Engineer: The target is a TNase-like domain-containing protein from Oxalobacteraceae.

Target sequence: MRILLAAFLLIAPLAAHAHKVISVADGDSMTVQVGRNRLKLRLAGIDAPEIKQAFGRQARRSLRQLCSGQDAQYDAIAIDRFGRTVATVRCNGIDAGRTQVERGMAWVSARNDGTLKALETMARNSRRGLWSAQHPVAPWQFRRRTSQDATCHTGPRGGRYQWLNGRKAYGC

Starting nanobody sequence: QLQLVESGGGLVQAGGSMRLSCAASGSISGYFMGWHRQAPGKQRELVAAIYDGSTYYDDSVKGRFTISRDNTKNTVYLQMNSLKVEDTAVYYCARFGPLGSPKHYWGQGTQVTVSS

Co-folded model of the target and the binder:
Amino acid sequence: MRILLAAFLLIAPLAAHAHKVISVADGDSMTVQVGRNRLKLRLAGIDAPEIKQAFGRQARRSLRQLCSGQDAQYDAIAIDRFGRTVATVRCNGIDAGRTQVERGMAWVSARNDGTLKALETMARNSRRGLWSAQHPVAPWQFRRRTSQDATCHTGPRGGRYQWLNGRKAYGC
Amino acid sequence: QLQLVESGGGLVQAGGSMRLSCAASGSISGYFMGWHRQAPGKQRELVAAIYDGSTYYDDSVKGRFTISRDNTKNTVYLQMNSLKVEDTAVYYCARFGPLGSPKHYWGQGTQVTVSS
């Protein structure tokens, strides 16, 4: 009489660790709670307008609506020079980076299988979000111009000024 | 489960034309539909997509390939003209998930071989 002991392994689905989104800094950055620590996440492959740039606050609001106070899962890719974890992030199962591109709330900044580039092109053709602007400025171009605007210039009458938000600011 | 079945692949001489079809077992209306290809030893790449009345083409196929859809037949097409040896690949149809969803459906693929 052979007794076959079948060990039934209850394969519970390995729940991906959900992390509470504590804050959303801009259209491509957030902070999540990981155990006792806080982790800064940077959405992989996209670049949202800076907060002071046109559509910057709209891009942040879009990401806040999707992620703020919600559970997030992420797949880490790298740590950048600023100590942020570059990752794909899902808020309530929804890919945050893709959503920002589809809504016209971010530029594609890195090569992938072409999916983000296609979504950016379609958002542009449909004039969604930032693509509704007559002359959209990429965030990396904005950052370069803002760095140059910090330069102190000498005007025709000898006054010292710098460009701040497109206006002369004297006293540098 | 949505199923996607590609057809129309095969052998063609360089400069020739070929039309691929992708039959879906369910609705494609309102979905992001794409054609990807994977050449031997290369990563799979998106070559054409159609969504919300807009189209996308990779620079390597612009002006030669045309994506279209028939929502009443749940079918997506890829018309390929002026074929080059470099277009040799397995071509995959995909339905991308709704806005922001990670779920995608893929076909089995169809081989396209372009001979010189």

Analyst: The structures and the binding effects judged from them are all computed predictions, not measurements.

Engineer: What does S54G/Y56I do in the nanobody's CDR2?

Analyst: Predicted affinity is far lower than for the starting design. Binder S54 originally rests against target M122, while Y56 covers K117, A118 and T121 on the same target helix. The mutant cannot be placed reliably, so its contacts are unknown. Less coverage of the helix is a plausible cause, but neither substitution can be blamed alone.

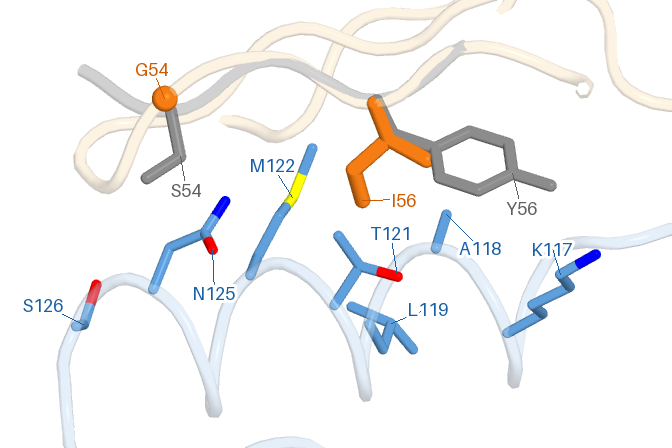
S54G/Y56I laid onto the earlier pose, with old side chains gray, new ones orange and target residues, including K117, A118, T121 and M122, blue. The close-ups each come from a single predicted structure, whose polar contacts are dashed; only those that persist from model to model count as bonds in the text.

Engineer: And T55E/S101D?

Analyst: Predicted affinity is about the same, so the starting design stays the current lead. In CDR2, T55 grazes target M122 and N125, and E55 grazes only M122. CDR3 position 101 has no stable contact either way, so the added charges seem to find no partner.

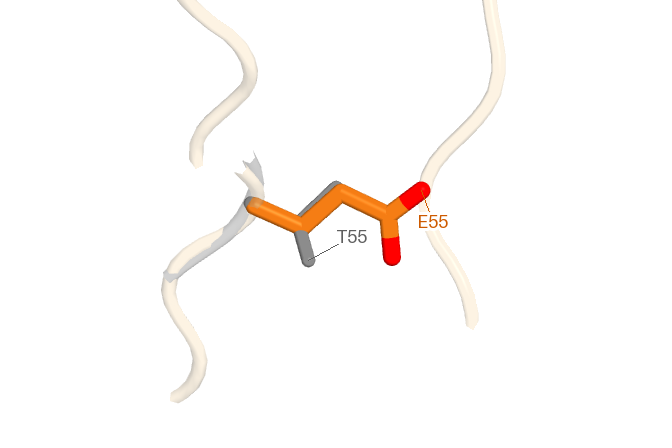
T55E, with the old binder laid onto the new pose and no target residue near enough to draw.

Engineer: What about F32Y in CDR1?

Analyst: It gives much lower predicted affinity. Binder F32 sits against a hydrophobic patch formed by target A118, L119 and M122, and with tyrosine no dependable binding mode emerges. The only addition is a hydroxyl, which may crowd the patch or be buried without a hydrogen-bond partner.

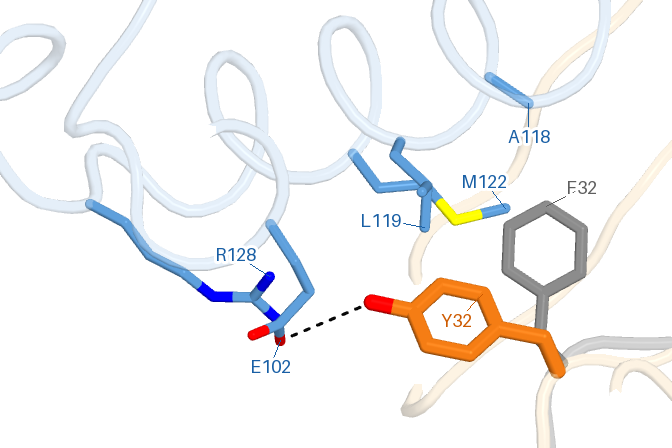
F32Y beside target E102, A118, L119, M122 and R128.

Engineer: How does F32L/D52G fare?

Analyst: Predicted affinity is far lower. Leucine replaces the ring on that patch with a smaller side chain, and glycine removes the CDR2 salt bridge from D52 to target R128. Either could matter, and the modelled complex is too uncertain to separate them.

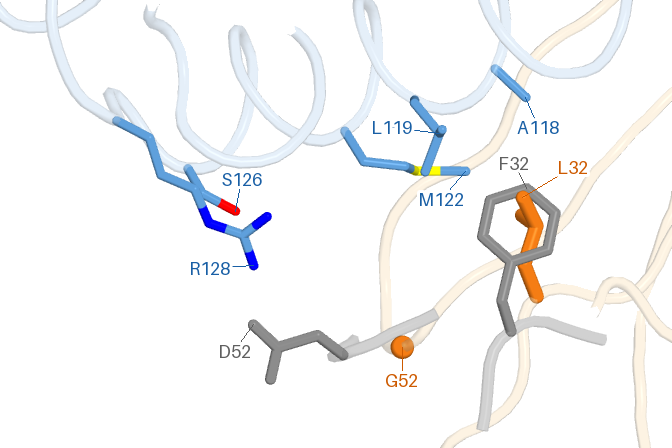
F32L/D52G with target A118, L119, M122, S126 and R128.

Engineer: What happens with Y51G/Y56G?

Analyst: This mutant comes out far lower in predicted affinity. In the current lead, these CDR2 tyrosines lie along the target helix, Y51 against M122 and Y56 against K117, A118 and T121. The mutant has no trustworthy placement. Glycines presumably give up that packing and may loosen the loop too.

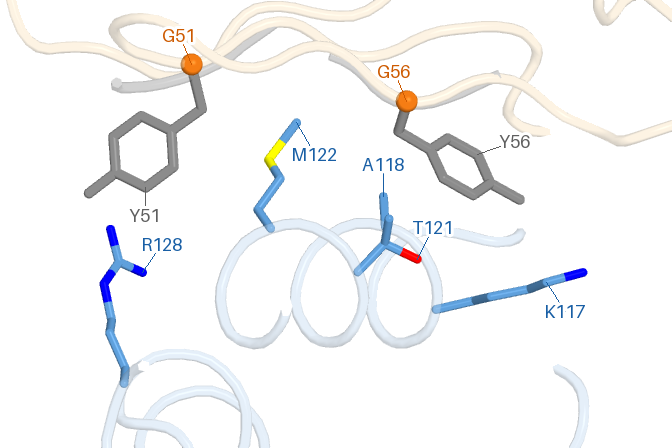
Y51G/Y56G laid onto the earlier pose, near target K117, A118, T121 and M122.

Engineer: And D52Q alone?

Analyst: Predicted affinity hardly changes, and the current lead stays. Binder D52 pairs with target R128, whereas glutamine holds no lasting contact. The salt bridge therefore looks dispensable, at least with a polar replacement. Exposed ion pairs often contribute little because water competes for both charges.

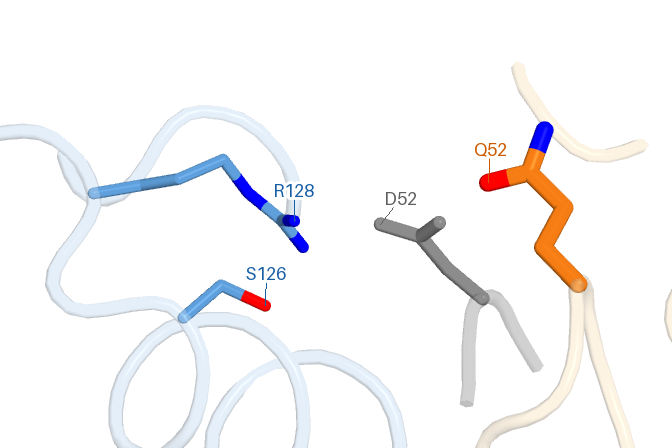
D52Q near target S126 and R128.

Engineer: What does S54Q/S101D do?

Analyst: Predicted affinity is higher, and this becomes the current lead. Binder S54 only leans on target M122. Glutamine keeps that packing and hydrogen-bonds to the M122 backbone and to target N125 and S126. Its longer reach and its amide, both donor and acceptor, seem to suit this polar stretch of helix. Binder position 101 still has no stable contact, which points to Q54, though both substitutions are carried forward together.

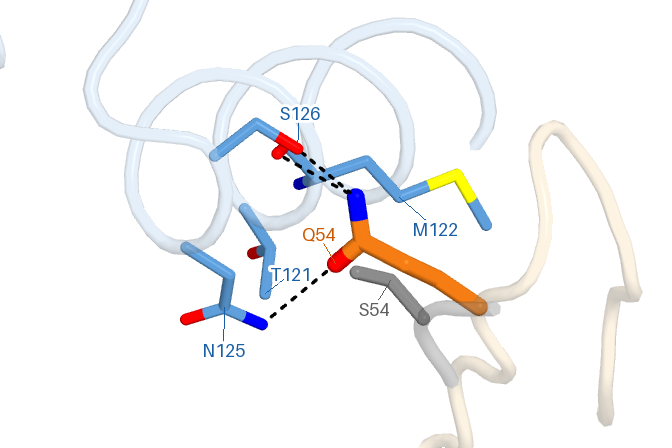
S54Q with target T121, M122, N125 and S126.

Engineer: From there, what about D101I?

Analyst: Predicted affinity is essentially unchanged, so D101 stays. The aspartate has no regular partner, and isoleucine merely brushes target G93. This CDR3 position probably lies too far toward the edge for charge or hydrophobicity to count for much.

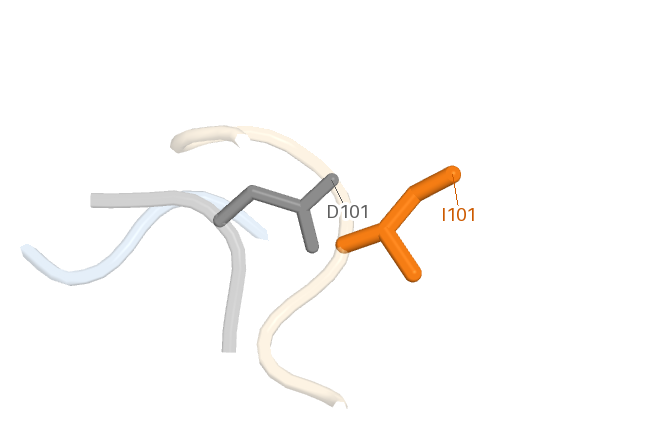
D101I, with no target residue close enough to draw.

Engineer: How about Q54L/Y56E?

Analyst: The pair makes predicted affinity much lower. Leucine's side chain cannot supply Q54's hydrogen bonds to target M122, N125 and S126, and glutamate puts a charge where the binder's Y56 ring covers the helix. Target K117 might seem a partner for that charge, but no reliable complex emerges to support the idea.

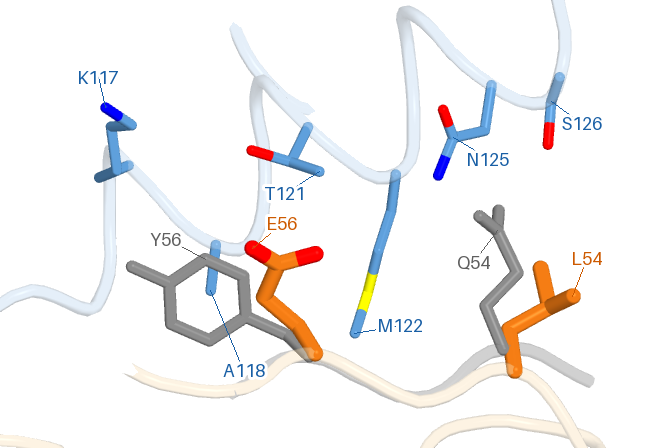
Q54L/Y56E laid onto the earlier pose, along target K117, A118, T121, M122, N125 and S126.

Engineer: And D52G/Q54S?

Analyst: Predicted affinity is lower. Serine at binder position 54 still meets target M122 but loses glutamine's hydrogen bonds, and G52 loses the salt bridge to target R128. Since D52Q gives up that bridge harmlessly, the hydrogen bonds are the likelier cost, although glycine's flexibility may contribute.

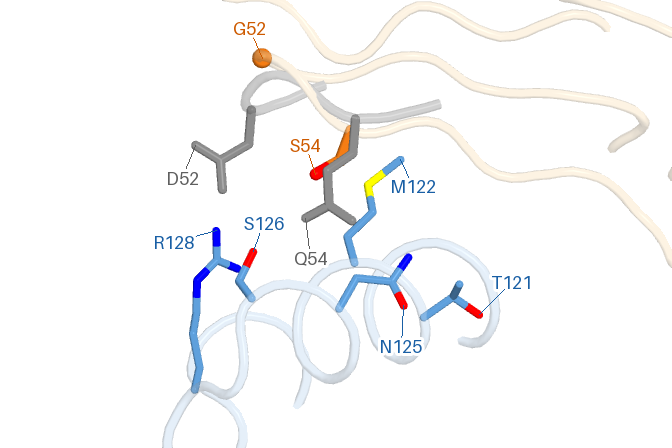
D52G/Q54S with target T121, M122, N125, S126 and R128.

Engineer: What comes of A49P/H104Y?

Analyst: Far lower predicted affinity, with no settled binding mode. In the current lead, A49 in CDR2 only skims target M122, and H104 in CDR3 only skims target R98, so the contacts don't explain it. Proline could distort the backbone, or tyrosine could be too bulky.

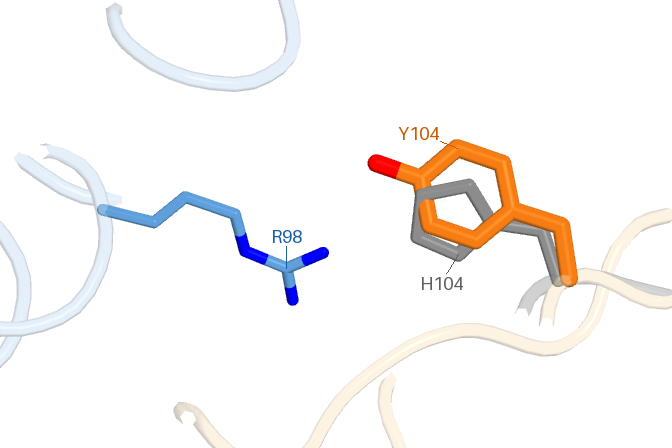
H104Y laid onto the earlier pose, beside target R98.

Engineer: What about Y51D/Q54T?

Analyst: Predicted affinity ends up much lower. In the current lead, binder Y51 hydrogen-bonds to target E102 and lies against L119 and M122. Aspartate would put a negative charge near that glutamate and those hydrophobic residues, while threonine is probably too short to reproduce Q54's hydrogen bonds. Both are inferences, since the mutant's position is uncertain.

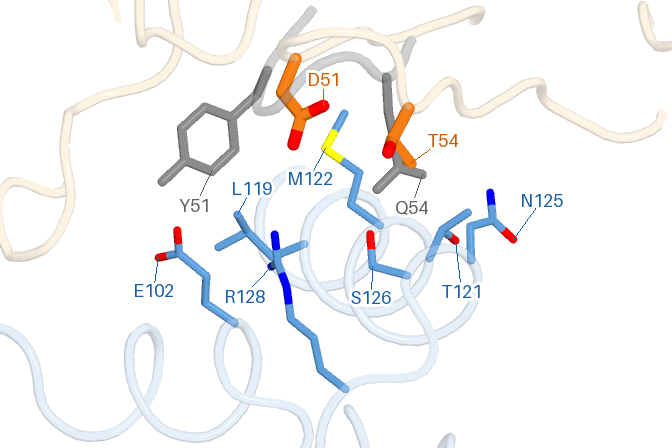
Y51D/Q54T among target residues including E102, L119, M122, N125 and S126.

Engineer: How does D52I/D101S compare?

Analyst: Its predicted affinity is far lower. Binder I52 loses the bridge to target R128, and S101 lightly touches target G93, D95 and R98. Elsewhere, the backbone hydrogen bond between framework L46 and target D113 disappears, as does Q54's bond to the target M122 backbone. Serine 101 is the starting residue and the bridge seems dispensable, so I suspect the branched, hydrophobic isoleucine shifts how the binder sits.

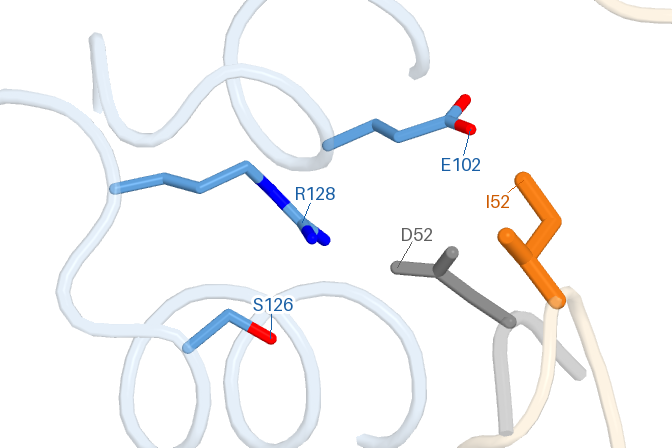
D52I near target E102, S126 and R128.

Engineer: And Q54R/G100A?

Analyst: Predicted affinity is much lower, and the mutant has no dependable placement. Arginine replaces Q54's hydrogen-bonding amide with a longer, positive group near target R128. In CDR3, G100 bonds through its backbone to target E102, and alanine might restrict that conformation. Their shares can't be separated here.

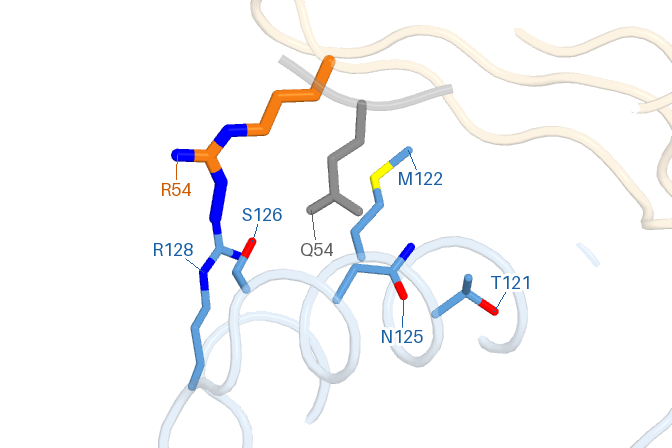
Q54R with target T121, M122, N125, S126 and R128.

Engineer: What does G100S do by itself?

Analyst: It leaves predicted affinity about level, and glycine is retained. The binder's backbone bond to target E102 goes, and serine forms nothing lasting in its place. So neither that bond nor glycine appears essential, which makes Q54R the stronger suspect in the previous mutant.

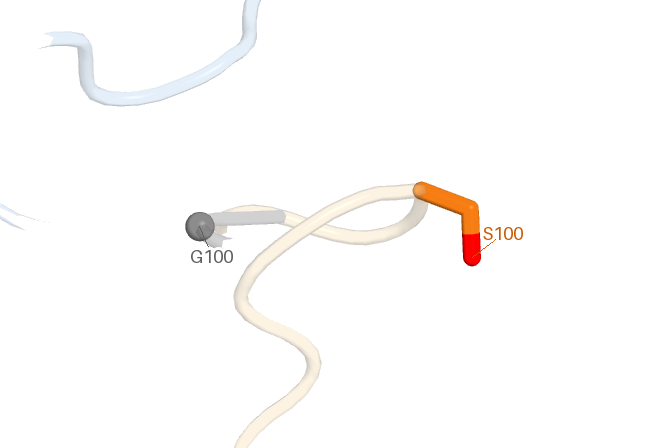
G100S, with the old binder laid onto the new pose and no target residue within drawing range.

Engineer: What about F96I in CDR3?

Analyst: Predicted affinity is higher, so I96 joins Q54 and D101 in the current lead. Binder F96 rests on target T115, whereas isoleucine only grazes target T115 and R98. Those lighter contacts don't explain the gain. Perhaps the smaller side chain lets CDR3 settle more comfortably.

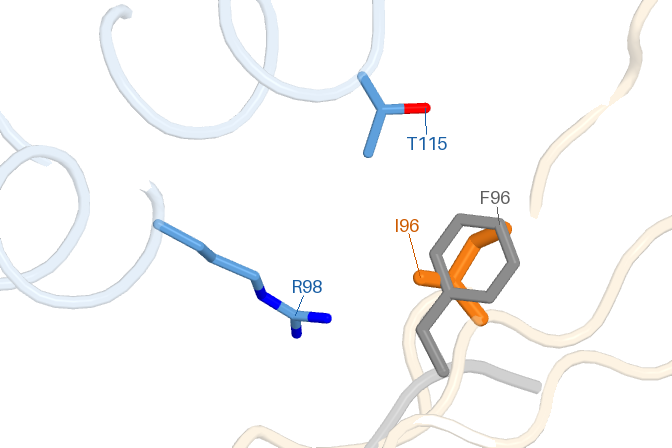
F96I beside target R98 and T115.

Engineer: And P98L/H104D in the same loop?

Analyst: Predicted affinity is far higher, making this the current lead. Binder P98 and H104 each make only glancing contact with target R98. Now binder L98 presses against target R98 and L119, and D104 forms a salt bridge with that arginine. Binder I96 also closes onto it as binder L99 lets go, and binder P102 gains packing against target G93 and I94. Arginine has a hydrocarbon stem and a charged tip, so pairing hydrophobic neighbors with a carboxylate plausibly suits it, though neither substitution can be credited alone.

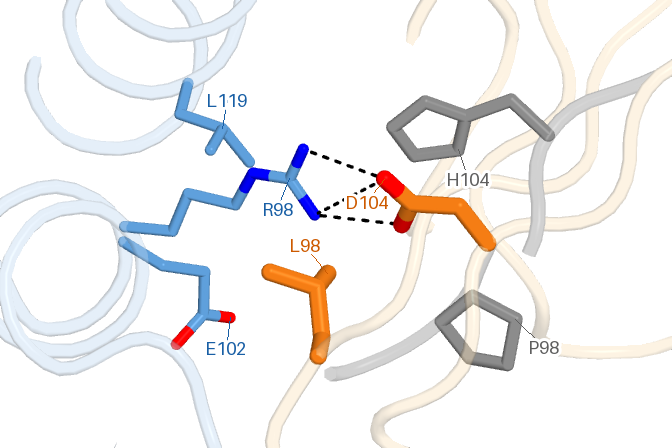
Binder P98L/H104D with target R98, E102 and L119.

Engineer: Which design is best overall?

Analyst: The one carrying S54Q/F96I/P98L/S101D/H104D. Its predicted affinity is far higher than the starting design's, and its interface is modelled with confidence.

Final sequence: QLQLVESGGGLVQAGGSMRLSCAASGSISGYFMGWHRQAPGKQRELVAAIYDGQTYYDDSVKGRFTISRDNTKNTVYLQMNSLKVEDTAVYYCARIGLLGDPKDYWGQGTQVTVSS

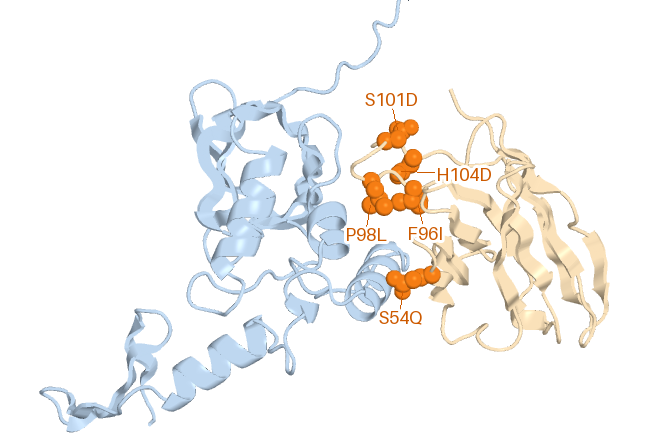
The whole final complex, with the target pale blue, the binder pale orange and side chains that differ from the start as orange spheres.

Engineer: So what does this target want from a binder?

Analyst: Along the target helix from K117 to S126, the predictions favor aromatic packing from binder F32, Y51 and Y56, with Y51 also hydrogen-bonding to target E102. Of these, only F32 is changed in isolation. At binder position 54 they favor glutamine, whose neutral amide reaches the target's M122 backbone, N125 and S126.

Around target R98, they favor aliphatic side chains at binder positions 96 and 98 together with an acid at 104. Binder L99 and P102 cover the target loop around I94, and backbone hydrogen bonds link binder L46, G97 and P102 to target D113, R98 and R90, respectively.

There is some freedom at binder positions 52, 100 and 101, which accept glutamine, serine and isoleucine, respectively. The predictions argue against tyrosine at 32. On the less certain evidence of paired substitutions, they also disfavor removing the rings at 51 and 56, replacing Q54, and placing isoleucine at 52 or proline at 49.